# Mutating a nanobody against GlcG

A phenylalanine on a helix of the target, the GlcG protein, is the landmark of this site. Around it lie leucines, an isoleucine and glutamines, along with the arginine and phenylalanine that end the chain. The binder is a nanobody (VHH), whose variable loops are called CDR1, CDR2 and CDR3. Every structure and binding outcome here is computed, and nothing has been measured.

Target sequence: MKGLTLERADRLASHALAEGGRRGFAPLAVAVLDAGGNTIVAKRGDGAGHLRIAIAEGKAWGALGLGLNTRDIVALSHQIPQFVAALAATSGGRVLPSPGGLILREGEEVLGAIGLSGDTGDNDEICAHAALEAEGLTPLPARF

Starting nanobody: EVQLVESGGGLVQAGGSLRLSCVASGIIVSLRLLAWYRQPPGNERDWVATIFRGVRVEADSVKGRFTVSRDNAKNTLYLQMNSLEPEDTATYYCWDVTSNIWGQGTLVTVSS

The two are predicted to dock like this:
């Protein structure tokens, strides 16, 4: 099955962490998932707290599950907060209304998702975009 | 192209029931995050109910009276509205949240 290889997922993860270091952000964790929502690689940068891997995975997982980047999930949480709260509860906290999760595309094909956690959601998202750009991938377009 | 077409609205007496339908094309209803909203006359759109896979949530204002559901074979989203009140008078819209596409709406008028 053609898809996001371990080697490419590893480069994506490394690019994201490197961007955070370059910008002086707090230590980050990153997770890269395939289109089925399975983790291919997860990395916790030195000094990143112990919850950050789970949060990074949840951002990527929730994005794939809803078909929305996590910034769009934030927008959704403002419109229908009761529903987003219910999804967070039933998913075990893996639907996260915080930026830093992006669905990855090559052309029109969804290859998977990346999630970042450790700094503000905005800063996490900056690192996610940098990783995609470095690998010639594009994020799912914003919906809101 | 995603299209959503609502139907089933009309005039009903308080205490009555209606079932709204939203027929979808260009998407598979069972795979989408779908919602019902309503717009009372002169007011903003208010959330009514959302369905995604096995998760259904109705707004507190309609909980116990309205139920969102779907029929995958007909690619259709439903809103069953029971115990209707005059305050439920509104244009009802279905919304495919993922694509941000709205239907045209169907008017429900509840008379006292």
């Amino acid at each position: 099955m053609k898809g996001l290889t371990l080697e490419r997922a590893d480069r994506l993860a490394s690019h994201a962490l490197a961007e955070g270091g370059r910008r002086g952000f707090a230590p980050l964790a990153v997770a890269v998932l395939d289109a089925g929502g399975n983790t291919i690689v997860a990395k916790r940068g030195d000094g990143a707290g112990h919850l950050r891997i789970a949060i990074a995975e949840g951002k990527a997982w929730g994005a794939l599950g809803l078909g929305l980047n996590t910034r769009d999930i934030v927008a959704l949480s403002h419109q229908i907060p009761q529903f987003v709260a219910a999804l967070a509860a039933t998913s075990g906290g893996r639907v996260l209304p915080s930026p830093g999760g992006l669905i990855l595309r090559e052309g029109e094909e969804v290859l998977g998702a990346i999630g970042l956690s450790g700094d503000t959601g905005d800063n996490d998202e900056i690192c996610a975009h940098a990783a995609l750009e470095a690998e010639g991938l594009t994020p799912l377009p914003a919906r809101f | 192209e995603v299209q959503l077409v609502e139907s089933g609205g009309g005039l009903v007496q308080a205490g009555g029931s209606l079932r709204l339908s939203c027929v979808a094309s260009g998407i598979i209803v069972s795979l989408r995050l779908l919602a019902w909203y309503r717009q009372p006359p002169g007011n903003e759109r208010d959330w009514v109910a959302t369905i995604f896979r096995g998760v259904r949530v109705e707004a507190d204002s309609v909980k116990g009276r309205f139920t969102v559901s779907r029929d995958n074979a007909k690619n259709t989203l439903y809103l069953q509205m029971n115990s209707l009140e005059p305050e439920d008078t509104a244009t009802y819209y279905c919304w495919d949240v993922t694509s941000n596409i709205w239907g045209q709406g169907t008017l429900v008028t509840v008379s006292s």

Numbering runs sequentially along each chain and follows no antibody scheme. Each candidate mutates the working design, the best nanobody so far. At first this is the starting sequence, which the prediction cannot place reliably on GlcG.

1. Problem: How does the nanobody fare with Leu33→Val + Val57→Phe? Solution: It comes out behind in the prediction. The mutations shorten a hydrophobic side chain in CDR1 and add an aromatic ring in CDR2. Neither this candidate nor the start has a dependable placement, so there are no contacts to explain the difference. The start remains the working design.

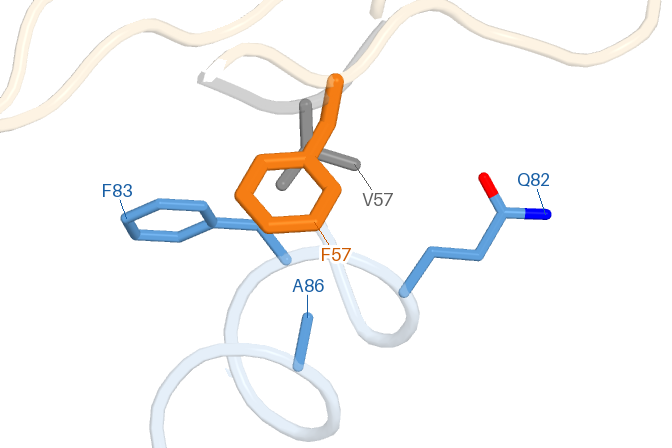
Val57→Phe with target Gln82, Phe83 and Ala86, showing the old side chain in gray, the new one in orange and the target residues in blue. Only one of the repeated predictions is pictured each time, with dashes for its possible hydrogen bonds; the text goes by what most predictions agree on, which may be fewer bonds.

2. Problem: What does Ala59→Thr do? Solution: Predicted binding is essentially unchanged. Threonine adds a hydroxyl and a little bulk to CDR2, but the nanobody's position on the target stays uncertain. Alanine is retained.

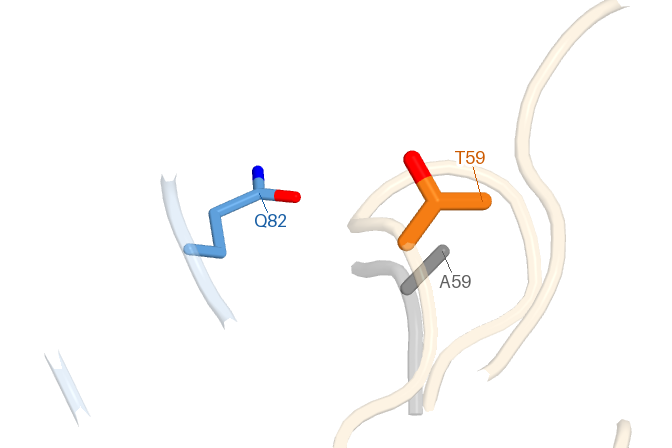
Ala59→Thr, shown with target Gln82.

3. Problem: What follows from Leu33→Ile? Solution: The modelled interaction gets much stronger. A well-defined complex appears, with this CDR1 isoleucine resting against target Leu66 and Phe83. Leucine and isoleucine are equal in size, so the gain probably comes from shape, as isoleucine branches nearer the backbone. Valine shares that branching but is shorter, and its earlier test included a second mutation. Ile33 joins the working design.

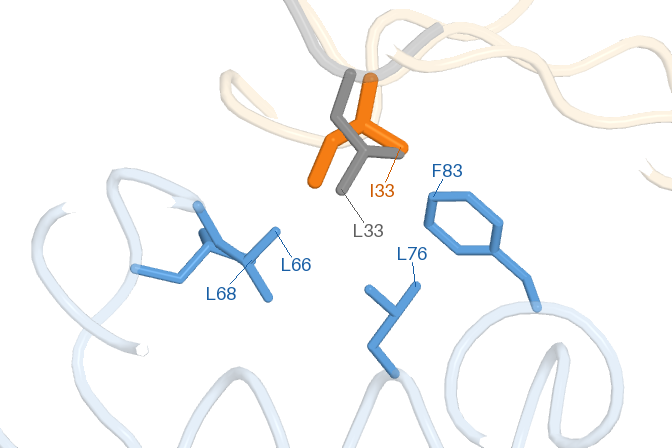
Leu33→Ile with target Leu66, Leu68, Leu76 and Phe83.

4. Problem: How does Phe52→Trp compare with the working design? Solution: It is predicted to impair binding. In CDR2, the old and new rings both lie against target Leu66, Phe83 and Leu87, so the contacts alone do not explain the loss. The larger indole may fit this hydrophobic patch less comfortably. Phenylalanine stays.

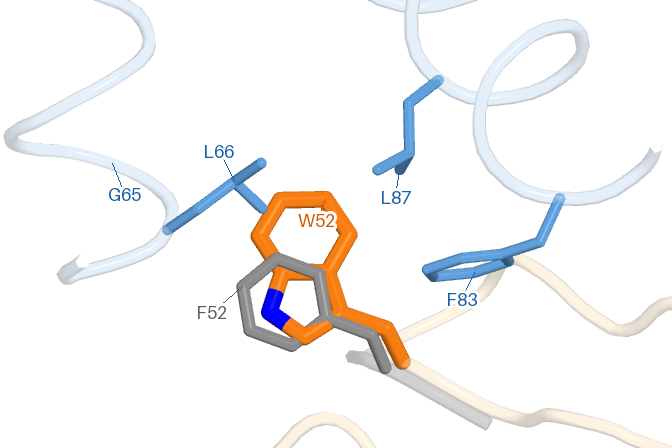
Phe52→Trp with target Gly65, Leu66, Phe83 and Leu87.

5. Problem: What is the effect of Val57→Tyr + Trp95→Val? Solution: Predicted binding is sharply reduced. In the working design, Val57 of CDR2 meets target Gln82 and Phe83, while Trp95 of CDR3 meets target Phe144. The candidate has no reliable placement. Crowding from tyrosine or the loss of tryptophan's broad surface could be responsible, and both mutations are dropped.

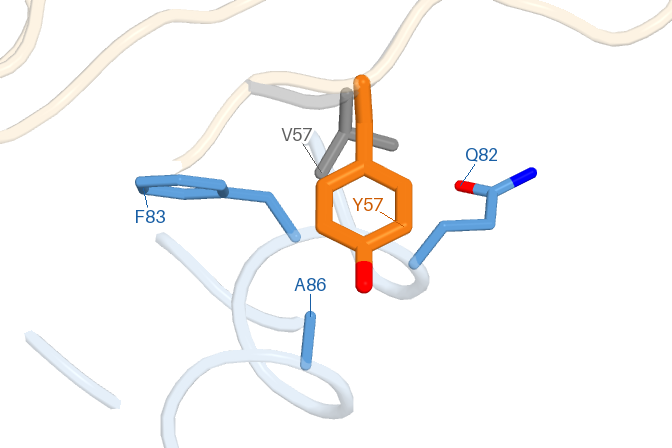
Val57→Tyr with target Gln82, Phe83 and Ala86.

6. Problem: How does the calculation treat Thr50→Leu? Solution: It disfavors the mutation. This CDR2 threonine touches target Phe83, and leucine reaches target Ile80 as well, but the nanobody's Val55 loses contact with target Leu87. Extra bulk here may shift the loop, gaining one contact at the expense of another. The working design is unchanged.

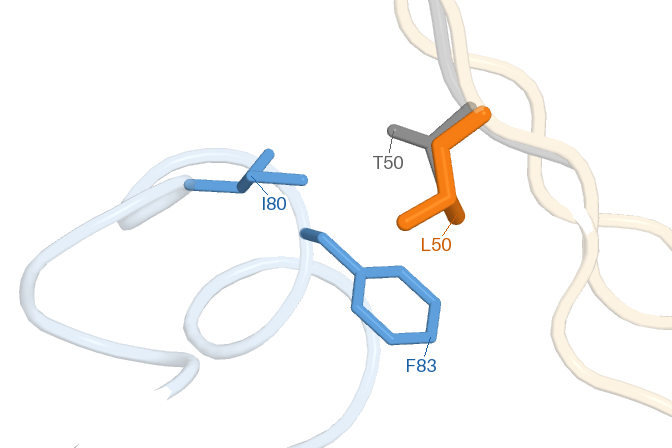
Thr50→Leu with target Ile80 and Phe83.

7. Problem: What happens with Thr50→Glu + Trp95→Ile? Solution: The candidate comes out far behind in the prediction. The original residues lean on target Phe83 and Phe144, respectively, and after the change no trustworthy complex emerges. A carboxylate is costly to bury against a hydrophobic surface, and isoleucine covers less area than tryptophan. Either could account for the result, and neither is kept.

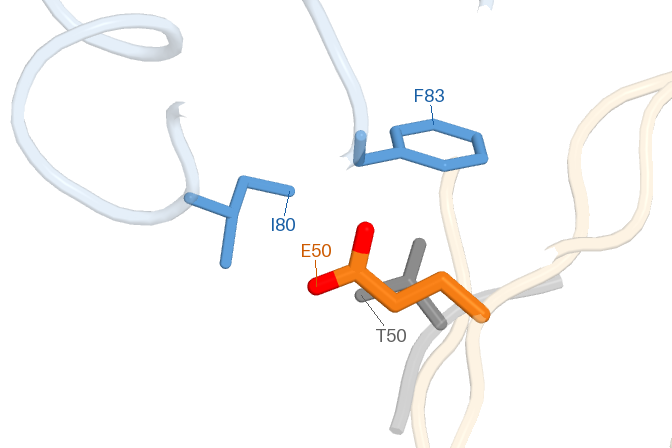
Thr50→Glu with target Ile80 and Phe83.

8. Problem: Where does Phe52→Gln + Val97→Ile lead? Solution: The modelled interaction gets much weaker. Beforehand, the nanobody's Phe52 covers target Leu66, Phe83 and Leu87, and its Val97 in CDR3 sits against target Leu76 and Phe144. Afterward, the placement becomes uncertain. Trading a ring for a polar amide on a nonpolar patch is a plausible cause, although the larger isoleucine may contribute. The pair is set aside.

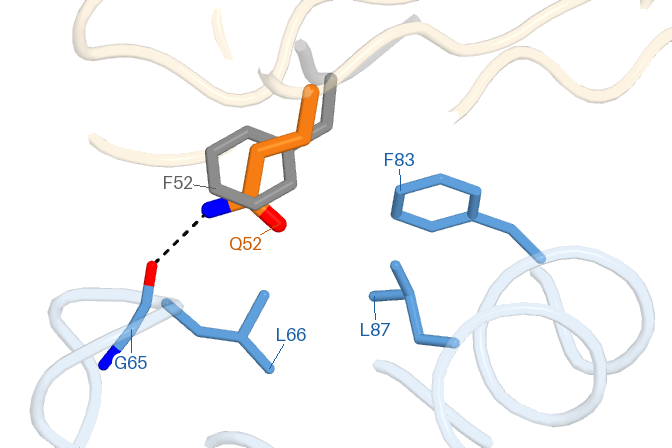
Phe52→Gln with target Gly65, Leu66, Phe83 and Leu87.

9. Problem: What does Trp95→Phe change? Solution: Predicted binding is reduced. Tryptophan reaches target Phe144, whereas phenylalanine only grazes target Gln79. The nanobody's Ile33 also parts from target Leu66, and its Thr98 and Asn100 lose their hydrogen bonds to target Arg143. These wider losses suggest that the larger ring helps seat CDR3 against the target's tail. Tryptophan remains.

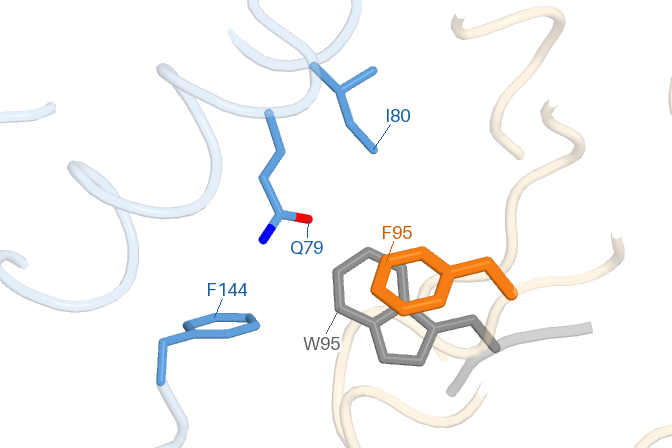
Trp95→Phe with target Gln79, Ile80 and Phe144.

10. Problem: How does Thr98→Asn fare? Solution: It is predicted to improve binding greatly. This CDR3 position keeps the hydrogen bond from its backbone to target Arg143, and the new side chain adds one to the backbone of target Leu66. Asparagine's amide extends farther than threonine's hydroxyl, which probably lets it reach a polar group bordering the hydrophobic patch. Asn98 is carried forward alongside Ile33.

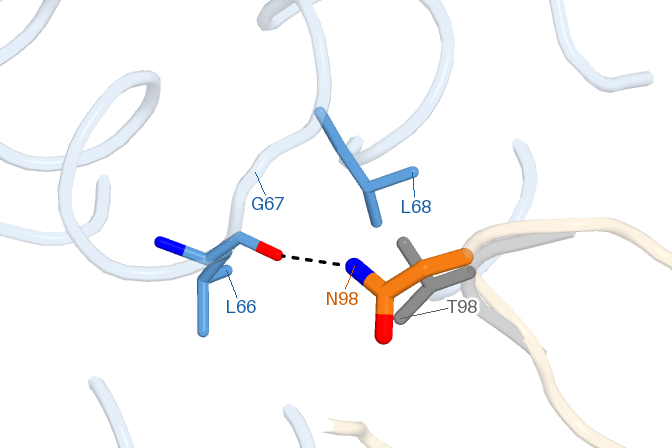
Thr98→Asn with target Leu66, Gly67 and Leu68.

11. Problem: What comes of Trp95→His? Solution: The modelled interaction gets weaker. The contact with target Phe144 disappears, and histidine finds no lasting partner on GlcG. Like phenylalanine, it is aromatic but smaller than tryptophan, which supports the inference that reach matters at this CDR3 position. The mutation is discarded.

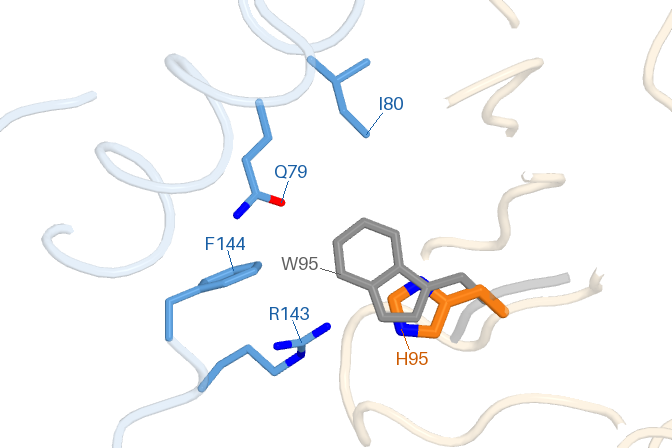
Trp95→His with target Gln79, Ile80, Arg143 and Phe144.

12. Problem: What is the result of Thr50→Ala + Arg53→Lys? Solution: This CDR2 pair comes out ahead in the prediction. Alanine still touches target Phe83, while neither arginine nor lysine at nanobody position 53 engages the target consistently. The nanobody's Ile33 now reaches target Leu68, its Phe52 regains target Leu87, and its Val55 meets target Thr90. A smaller residue at position 50 may let the surfaces settle closer, but neither mutation is tested alone. Both enter the working design.

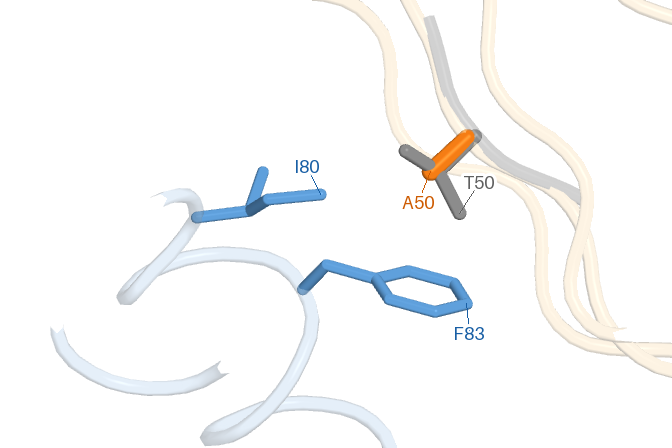
Thr50→Ala with target Ile80 and Phe83.

13. Problem: How does Asn100→Leu affect the design? Solution: It is disfavored by the calculation. This CDR3 asparagine forms a hydrogen bond with the backbone of target Arg143 and lies against target Phe144. Leucine touches both residues but cannot make that bond, and the nanobody's Trp95 loses contact with target Leu76. Nonpolar contact seems a poor substitute for the polar link, and asparagine stays.

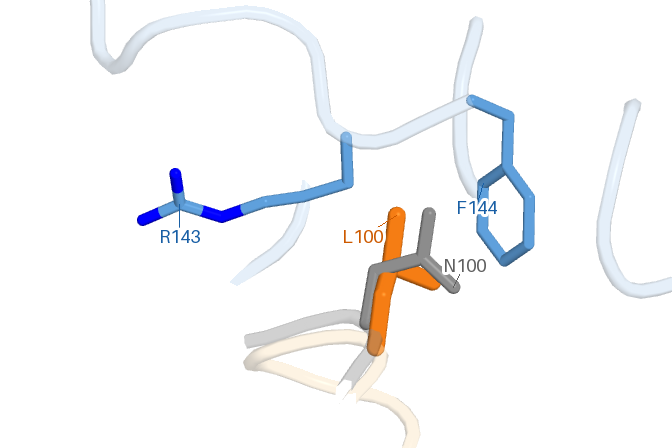
Asn100→Leu with target Arg143 and Phe144.

14. Problem: What does Ile51→Lys + Asn100→Leu do? Solution: The pair is predicted to impair binding. Position 51 in CDR2 only brushes target Phe83 with either side chain. Leucine again gives up the hydrogen bond to target Arg143, and the nanobody's Trp95 again leaves target Leu76. New contacts from its Val55 to target Ala86 and its Val57 to target Gln82 apparently do not compensate. Neither mutation is adopted.

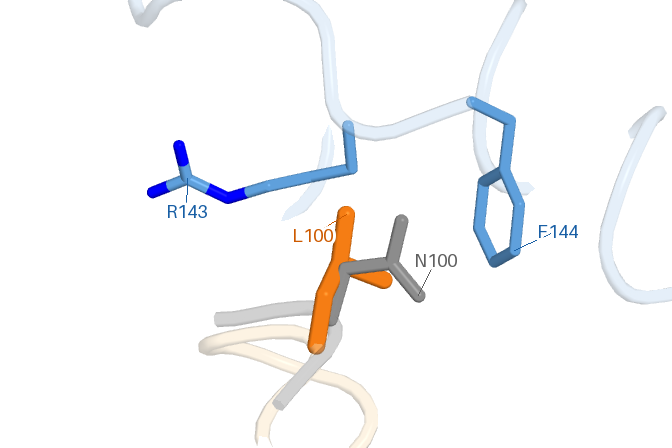
Asn100→Leu in this candidate, with target Arg143 and Phe144.

15. Problem: How does Ile51→Tyr + Phe52→Ile compare? Solution: It comes out behind in the prediction. Tyrosine, like the residue it replaces, only skims target Phe83. The new Ile52 keeps target Phe83 and Leu87 but misses target Leu66, perhaps because it lacks the ring's span. The nanobody's framework Tyr37 also loses its hydrogen bond to target Gln79, and its Val55 separates from target Phe83. The two mutations' effects cannot be disentangled, and the working design stands.

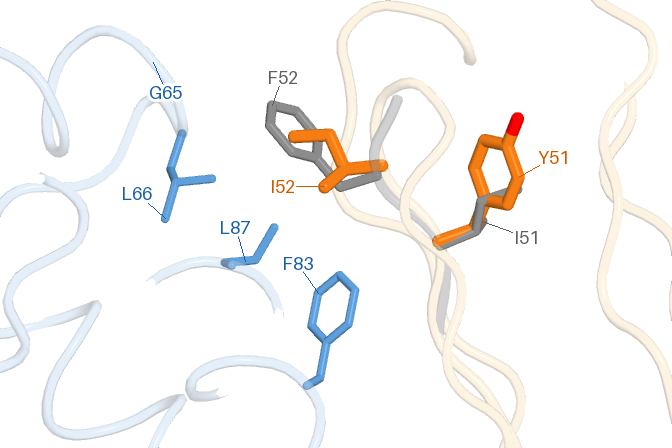
Ile51→Tyr + Phe52→Ile with target Gly65, Leu66, Phe83 and Leu87.

16. Problem: What happens with Phe52→Arg + Val97→Leu? Solution: Predicted binding is greatly reduced. Arginine keeps target Leu66 and hydrogen-bonds to the backbone of target Gly65, but abandons target Phe83 and Leu87. Leucine retains target Leu76 and Phe144, adds target Leu68, and bonds through its backbone to target Arg143. Elsewhere, the nanobody's Val57 gains target Gln82, but its Ile33 loses target Leu68 and its Asn100 loses target Arg143 and Phe144. Uncovering the hydrophobic patch, disturbing CDR3, or both probably outweigh the gains, and the pair is dropped.

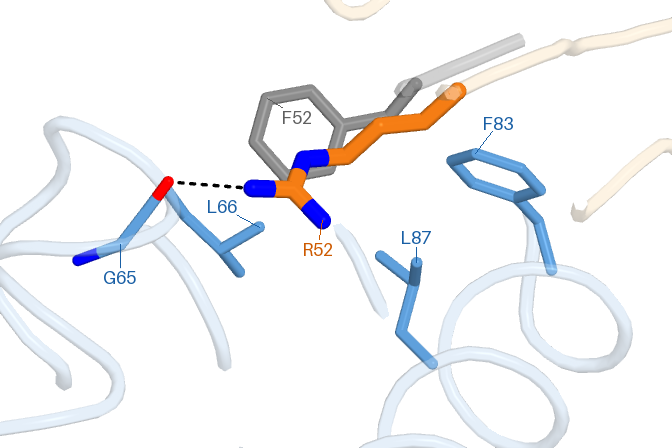
Phe52→Arg with target Gly65, Leu66, Phe83 and Leu87.

The best design overall is candidate 12, which carries Leu33→Ile + Thr50→Ala + Arg53→Lys + Thr98→Asn. It comes out far ahead of the start in the prediction, and its interface is modelled with confidence.

Final nanobody: EVQLVESGGGLVQAGGSLRLSCVASGIIVSLRILAWYRQPPGNERDWVAAIFKGVRVEADSVKGRFTVSRDNAKNTLYLQMNSLEPEDTATYYCWDVNSNIWGQGTLVTVSS

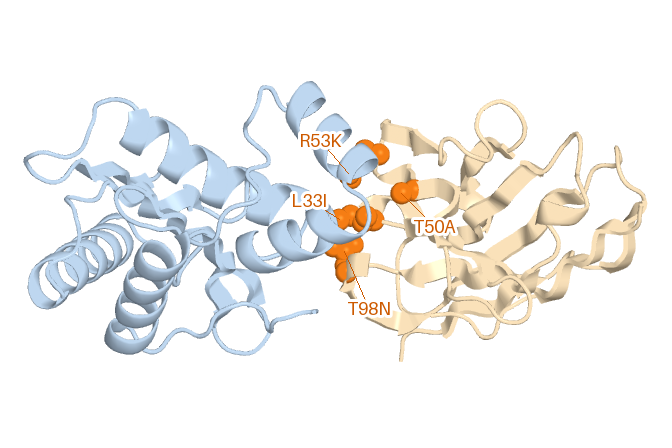
The whole final complex, with the target in pale blue, the nanobody in pale orange and the side chains that differ from the start as orange spheres.

What does GlcG want from a binder? The predictions favor a closely fitted hydrophobic surface around target Phe83 and the neighboring Leu66, Leu68 and Leu87. On the nanobody, that means isoleucine at 33 and phenylalanine at 52, supported by valines at 55 and 57 and probably a small residue such as alanine at 50. The framework contributes too, with Trp47 against target Ile80 and Gln82, and Tyr37 hydrogen-bonded to target Gln79.

In CDR3, the predictions favor tryptophan at 95, which joins Val97 in covering target Leu76 and Phe144. They also favor amides that reach the target's backbone: the nanobody's Asn98 for target Leu66 and Gly67, and its Asn100 for target Arg143.

The calculation disfavors smaller rings at nanobody position 95, tryptophan at 52, and leucine at 50 or 100. Glutamate at 50 and glutamine or arginine at 52 also look unsuitable, although each appears only alongside another mutation. Across the site, an added contact tends to be favored only when the existing hydrophobic packing and hydrogen bonds survive it.